Student: The target is the HicB-like antitoxin of toxin-antitoxin system domain-containing protein from Eubacteriales, possibly just one domain of it.

Target sequence: MSLRFEEFLSPLPTGGLEGEIKVGIRVQVHEDTEDGGFYAVTPDVPGCASRGSTKEEAVENFKEAIRFFLIENAH

Starting nanobody, numbered sequentially along the chain: DVQLVESGGGLVHPGGSLRLSCAASGRTSSIYAMGWFRQAPGKDREFVAAINLLDGSTYYADSVQGRFTISRDNDKNSVYLQMNSLKPEDTAVYYCAASNIFFGPELEEIYRYWGRGTQVTVSS

Co-folded model of the target and the binder:
């Protein structure tokens, strides 16, 4: 699945560009009513997911999963 | 926090079997994956097997595929490693590990919680 990129770029006086490129990664957080806790999943990065005791923890752990994905795929 | 306790290690002859257990306690509702790693003398710790606690999917190192089976208890607080057709090369300290995330279950770096290990020795 392709990642969604957004460009926040401005012209430089030299004719170049500067700014930010942001990637959007969708996350859905669900309560695990059977085993307790919360889990986070994404349609954008297959194989990345996380759990936590709270929704906030699941999201923080999800960001960590994304960091590992990026590191393992950097060249 | 999460604590992991391994059991079931020991001495066995080549071709034999052992079953390792890992009991998790504490904040176990925050755990997404559990797995087994091993370290033989003079070698780096290596991935053996992992299980996704949410959907039950299993993952194995090539060297143990078809001989080892990872499984979980119904309450998902314990995992087991059934080791069949054991070889001298399987001799190692076996560590249970757990992670809050599921990405690259073979990657040692994703596992935040570790047991103290249990010795498995395969010798004539």
């Amino acid at each position: 699945m392709s990642l969604r990129f957004e460009e926040f770029l401005s012209p430089l006086p030299t004719g170049g560009l500067e700014g930010e490129i942001k990637v959007g990664i969708r996350v859905q957080v669900h309560e695990d009513t059977e085993d307790g806790g919360f889990y986070a999943v994404t349609p954008d990065v297959p194989g990345c997911a996380s759990r936590g005791s709270t929704k906030e923890e699941a999201v923080e752990n999800f960001k960590e999963a994304i960091r590992f994905f990026l590191i393992e795929n950097a060249h | 926090d999460v604590q992991l306790v391994e059991s079931g290690g020991g001495l066995v002859h080549p071709g034999g079997s052992l079953r390792l257990s890992c009991a998790a306690s504490g904040r176990t509702s925050s755990i997404y994956a559990m797995g087994w790693f091993r370290q033989a003398p003079g070698k780096d710790r290596e991935f053996v097997a992992a299980i996704n606690l949410l959907d039950g999917s299993t993952y194995y190192a090539d060297s143990v595929q078809g001989r080892f089976t990872i499984s979980r208890d119904n309450d998902k607080n314990s995992v087991y490693l059934q080791m069949n057709s054991l070889k001298p090369e399987d001799t190692a300290v076996y560590y249970c590990a757990a992670s809050n995330i599921f990405f690259g279950p073979e990657l040692e770096e994703i596992y935040r919680y570790w047991g103290r290990g249990t010795q498995v020795t395969v010798s004539s």

Tutor: All structures and binding outcomes here are computed predictions, not laboratory measurements.

Student: What does Gly104Asn do in the nanobody's CDR3?

Tutor: It ranks better and becomes the template for the next substitution. Glycine has no steady contact, while asparagine just grazes the target's Glu72. That is little to explain a gain, so an effect on the loop's shape is also possible.

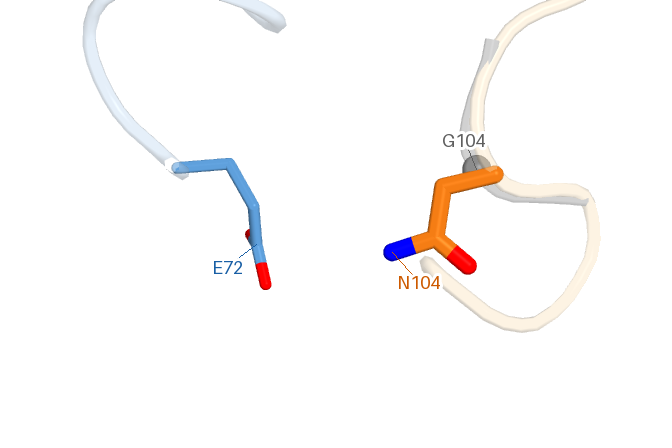
Gly104Asn near the target's Glu72, with the old side chain in gray, the new one in orange and target residues in blue. The close-ups each come from a single predicted structure, whose polar contacts are dashed; the text counts only contacts that most of the models share.

Student: And next door, Phe103Trp?

Tutor: That ranks worse, so Phe103 stays. Phenylalanine rests against the target's Cys48 and its helix residues Phe68, Phe69 and Glu72. Tryptophan keeps these, reaches Gly47 and hydrogen-bonds to Glu72, as the binder's Asn104 now does too. Extra contacts need not mean a better fit, and the larger ring may sit less comfortably.

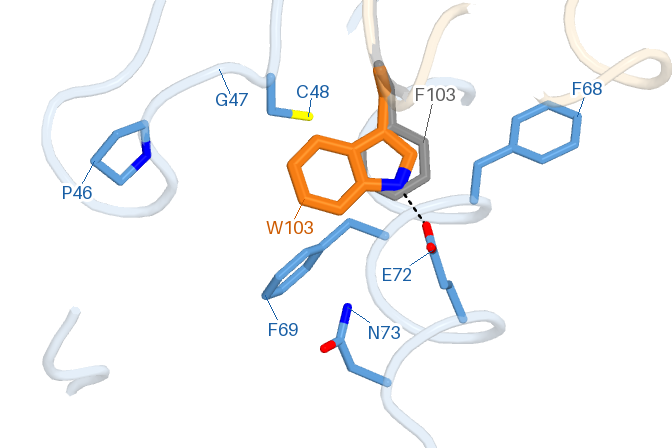
Phe103Trp among the target's Gly47, Cys48, Phe68, Phe69 and Glu72.

Student: How does Ser29Asp fare in CDR1?

Tutor: It comes out ahead in the prediction and joins the template. Serine hydrogen-bonds to the target's Ser53 and makes a backbone hydrogen bond with Arg51. Aspartate preserves both while settling against the target's Gly36, Gly37 and Ser53. Glycines leave room for a close approach, which probably suits this short polar side chain.

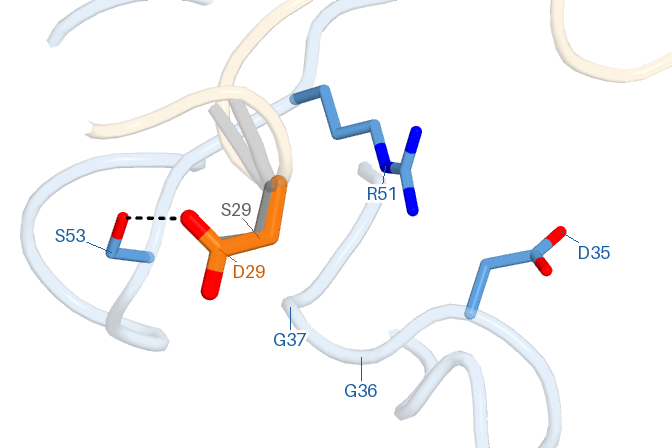
Ser29Asp with the target's Gly36, Gly37, Arg51 and Ser53.

Student: What about Asn100Gly in CDR3?

Tutor: The result is a poorer predicted binder. The backbone hydrogen bond to the target's Arg51 survives, but the contact with Asn61 goes. The binder's Ile101 and Phe102 gain some packing, apparently too little to offset that loss or glycine's added flexibility.

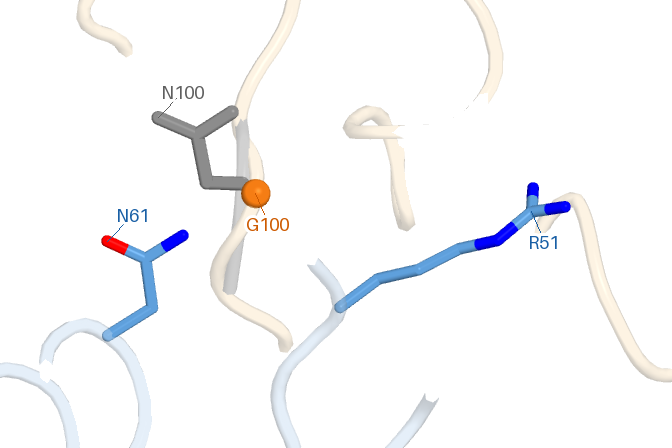
Asn100Gly beside the target's Arg51 and Asn61.

Student: And Phe102Pro, in the same loop?

Tutor: It ranks far worse. Phe102 makes a backbone-to-backbone hydrogen bond with the target's Ala49, whereas the proline variant cannot be placed on the target with confidence. Proline lacks a backbone NH and restricts the chain, either of which could disturb that pairing.

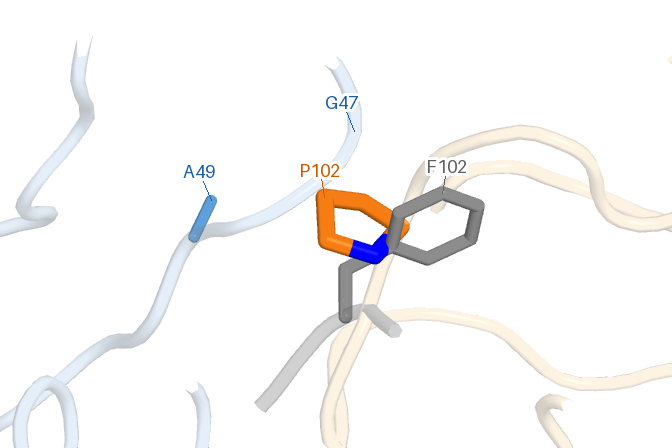
Phe102Pro near the target's Gly47 and Ala49.

Student: What happens with Ile31Pro in CDR1?

Tutor: This falls far behind in the prediction. Isoleucine's backbone hydrogen bond with the target's Arg51 gives way to a faint touch. The binder's Ser30 picks up a bond to Arg51, but Asp29 loses its bonds to Arg51 and Ser53, and Arg27 loses its bond to Ser53. Proline seems to unsettle the whole stretch.

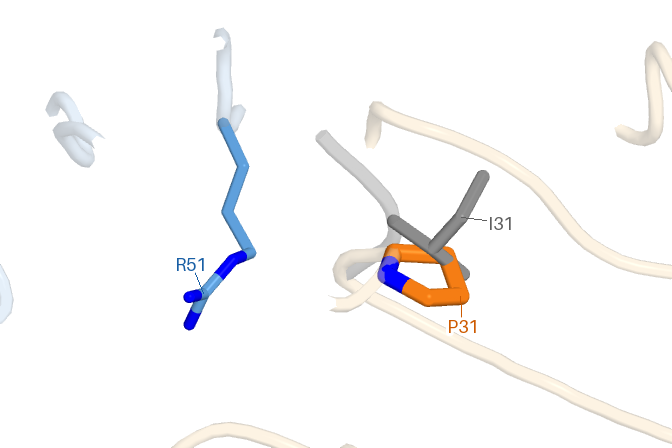
Ile31Pro beside the target's Arg51.

Student: How about Phe102Thr?

Tutor: It is a far poorer predicted binder, with no reliable docking arrangement. Threonine has a backbone NH, so proline's peculiar backbone cannot be the whole story at this position. The phenylalanine side chain may help hold CDR3 in shape for pairing with the target's Ala49.

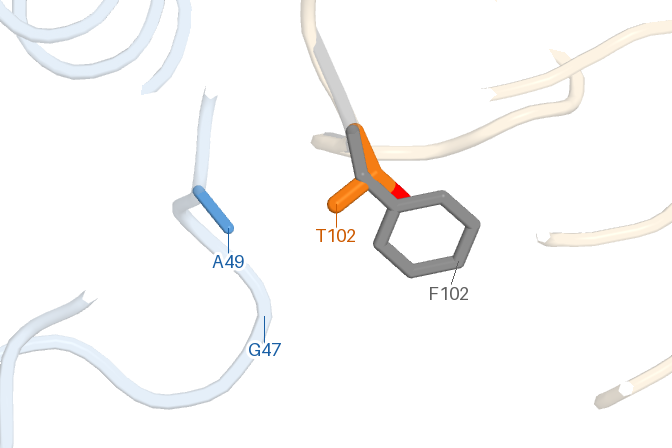
Phe102Thr near the target's Gly47 and Ala49.

Student: What does Tyr32Asn do in CDR1?

Tutor: It ranks about the same, and the template is unchanged. Tyrosine lies against the target's Ala49, Ser50 and Arg51, and asparagine keeps Ser50 and Arg51. The binder's Ile31 loses its bond to Arg51, while Asn104 gains one to Glu72. The aromatic ring appears dispensable.

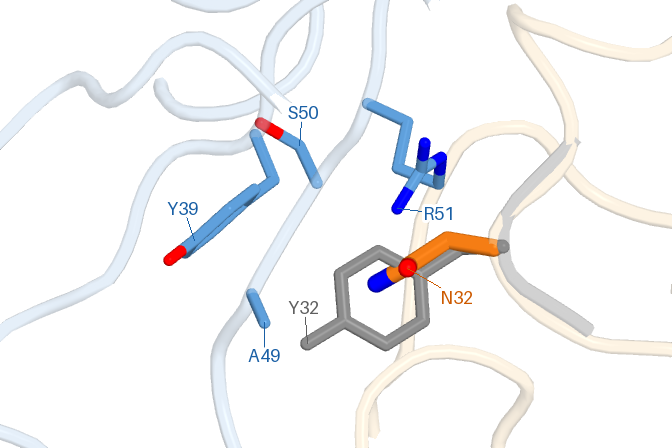
Tyr32Asn with the target's Tyr39, Ala49, Ser50 and Arg51.

Student: And Asn104Gly, restoring the original residue?

Tutor: The reversal ranks worse, so Asn104 stays. The light touch on the target's Glu72 disappears. This agrees with the first round, now with Asp29 present in the binder, though the contact still looks too slight to be a full explanation.

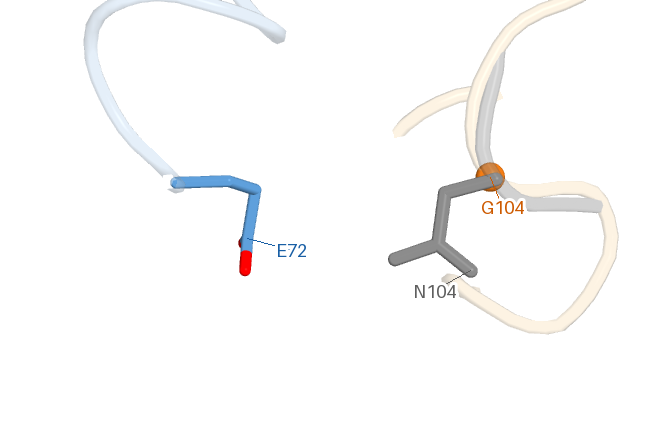
Asn104Gly near the target's Glu72.

Student: What comes of Phe103Gln?

Tutor: It comes out far behind in the prediction. Phenylalanine nestles against the target's Cys48, Phe68, Phe69 and Glu72, but with glutamine no trustworthy placement emerges. A flexible polar amide is probably a poor partner for this largely hydrophobic patch.

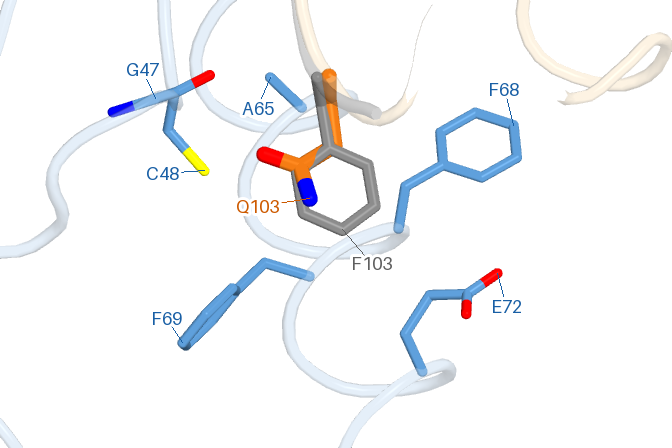
Phe103Gln with the target's Cys48, Phe68, Phe69 and Glu72.

Student: And Phe103Leu?

Tutor: That also ranks far worse. Leucine still meets the target's Cys48, Phe68 and Phe69, but no longer reaches Glu72. Hydrophobicity alone seems insufficient. Since tryptophan costs less than leucine or glutamine, the site appears to prefer a flat aromatic ring, ideally of phenylalanine's size.

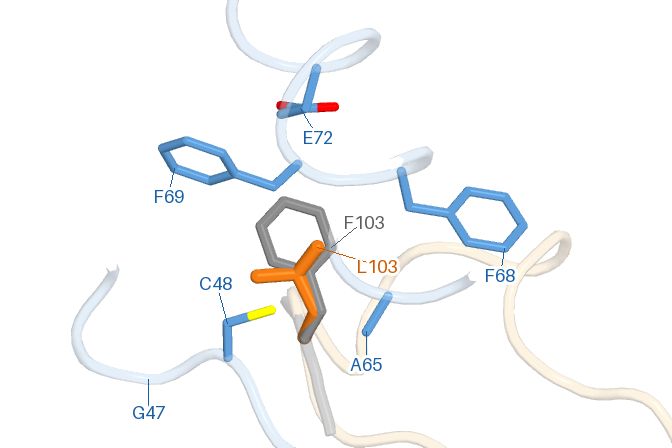
Phe103Leu with the target's Cys48, Phe68, Phe69 and Glu72.

Student: How does Ala33Leu fare, at the end of CDR1?

Tutor: It gives a better predicted binder, and the template takes on Leu33. Neither residue touches the target steadily, so the contacts do not explain the gain. Leucine might support the loops from within the nanobody, but that is conjecture.

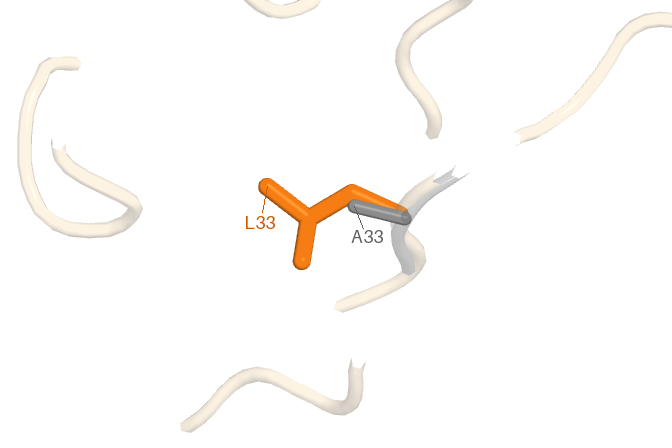
Ala33Leu, with no target residue close enough to be drawn.

Student: What about Leu54Ile in CDR2?

Tutor: The prediction comes out level, and Leu54 stays. Both isomers lean on the target's Arg51. The binder's framework residue Lys76 loses its packing and salt bridge with the target's Asp35 at no evident cost, which hints that this pairing is not essential.

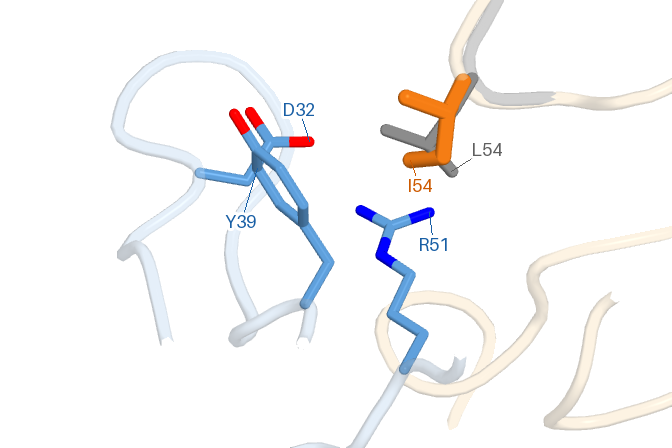
Leu54Ile near the target's Asp32, Tyr39 and Arg51.

Student: And Asn100Phe?

Tutor: It ranks worse. Like glycine, phenylalanine keeps the backbone bond to the target's Arg51 but loses Asn61. The binder's Asp29 also lets go of Gly37 and Ser53, although Ser30 gains a bond to Ser53 and Phe102 packs against Ala49. With both smaller and larger residues losing, asparagine's modest polar side chain seems well matched to the target's Asn61.

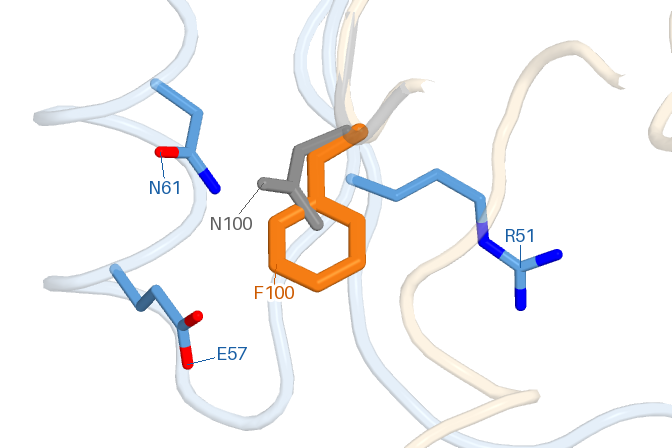
Asn100Phe with the target's Arg51, Glu57 and Asn61.

Student: What happens with Tyr32Ala?

Tutor: Alanine comes out ahead in the prediction and is carried forward. It keeps the target's Ser50 and Arg51 and gives up Ala49, which the binder's Phe102 now rests against, while Ile101 reaches the target's Glu64. A very small side chain may let CDR3 settle closer, which the intermediate-sized asparagine does not achieve. Similar packing gains appear with Asn100Gly, however, so they are no guarantee.

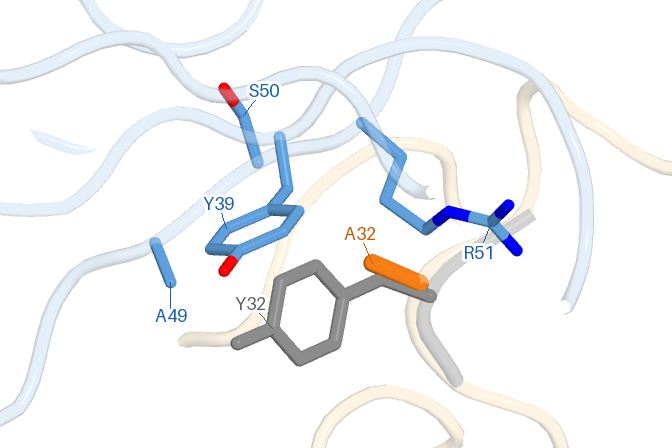
Tyr32Ala with the target's Tyr39, Ala49, Ser50 and Arg51.

Student: How does Phe102Asn do on this template?

Tutor: It is a poorer predicted binder. Asparagine retains the backbone bond with the target's Ala49 but loses phenylalanine's packing against Gly47 and Ala49, and the binder's Ile101 parts from Glu64. The side chain therefore seems to matter too. The drop is smaller than with proline or threonine, though the template has changed since then.

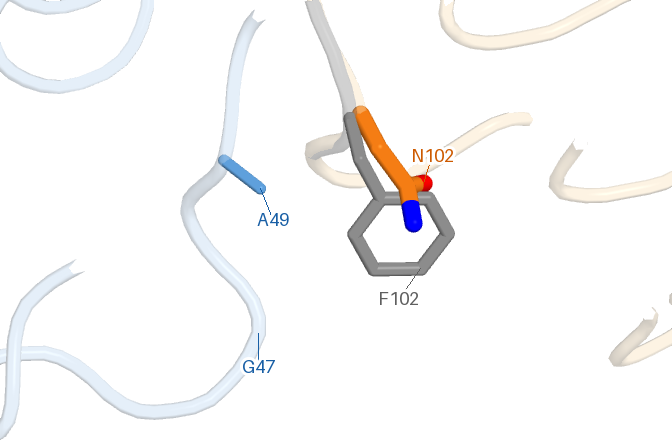
Phe102Asn near the target's Gly47 and Ala49.

Student: And Phe103Asn?

Tutor: It ranks far worse. All of the ring's packing against the target's Cys48, Phe68, Phe69 and Glu72 gives way to a hydrogen bond with the backbone of Ala65, and the binder's Ile101 again loses Glu64. Such a polar link apparently cannot replace the aromatic fit.

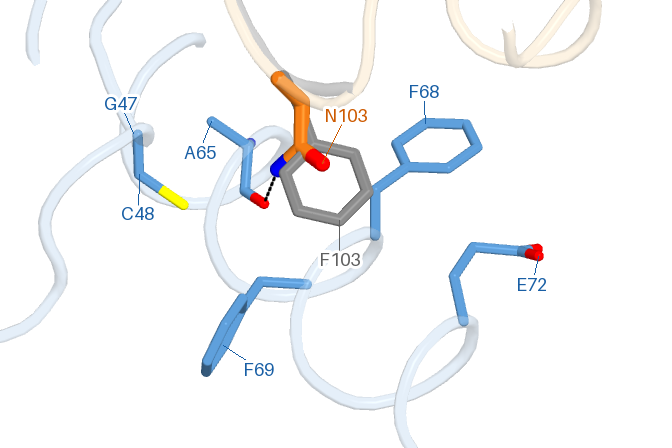
Phe103Asn with the target's Cys48, Ala65, Phe68, Phe69 and Glu72.

Student: What does Asp29Trp do?

Tutor: It ends up behind in the prediction, so Asp29 remains. Tryptophan keeps the bonds to the target's Arg51 and Ser53 but loses the close fit with Gly36 and Gly37, and the binder's Ile31 loses its bond to Arg51. Serine may be too short to reach those glycines, and tryptophan too bulky to tuck against them.

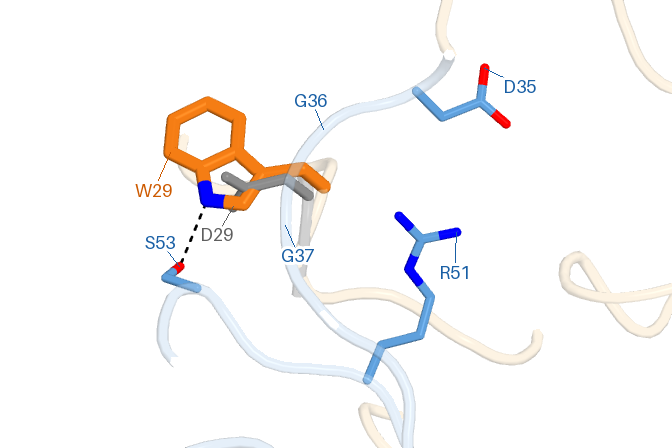
Asp29Trp with the target's Gly36, Gly37, Arg51 and Ser53.

Student: And Leu54Ile, now with Ala32 in the binder?

Tutor: Again it ranks about the same, and leucine is kept. Leucine here touches the target's Tyr39 and Arg51, and isoleucine adds Ala49 and Ser50. The wider contact brings no clear benefit, so either hydrophobic shape seems acceptable.

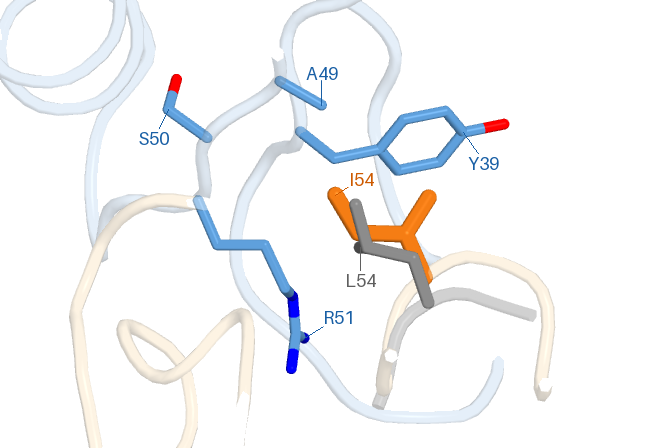
Leu54Ile with the target's Tyr39, Ala49, Ser50 and Arg51.

Student: Which design is best overall?

Tutor: The template carrying Ser29Asp/Tyr32Ala/Ala33Leu/Gly104Asn. It ranks far better than the starting nanobody, and its interface is predicted with confidence.

Final sequence: DVQLVESGGGLVHPGGSLRLSCAASGRTDSIALMGWFRQAPGKDREFVAAINLLDGSTYYADSVQGRFTISRDNDKNSVYLQMNSLKPEDTAVYYCAASNIFFNPELEEIYRYWGRGTQVTVSS

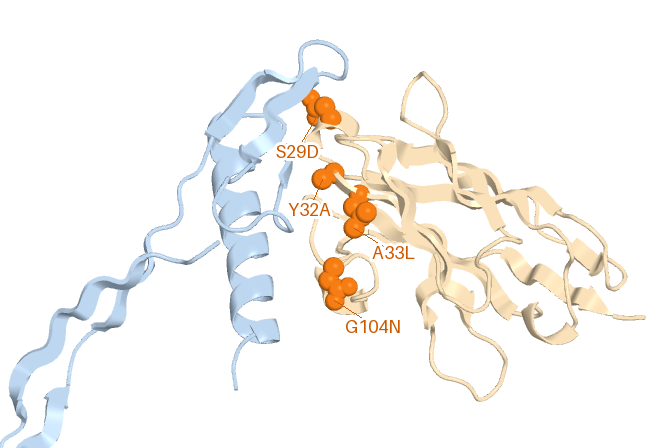
The whole final complex, with the target in pale blue, the binder in pale orange and the side chains that differ from the start as orange spheres.

Student: So what does this target want from a binder?

Tutor: The predictions favor a binder that engages two neighboring surfaces. One is the target's strand region from Ala49 to Ser53, where the binder's Asp29, Ile31 and Asn100 make backbone hydrogen bonds with Arg51, and Phe102 with Ala49. The other is the target's helix, where the binder's Phe103 fits between Phe68, Phe69, Glu72 and the loop residue Cys48. The binder's Ile101, Leu107, Glu109 and Ile110 also gather around Phe68, and its Arg27 forms a salt bridge with Glu57, though none of these is varied.

For the binder's side chains, the predictions favor phenylalanine at 102 and 103, short polar residues at 29 and 100 (aspartate and asparagine), and a small alanine at 32. Leu33 and Asn104 help for less clear reasons, and 54 accepts leucine or isoleucine. They disfavor proline at 31 or 102, small polar residues at 102, bulk at 29 or 100, glycine at 100 or 104, and above all the loss of the aromatic ring at 103.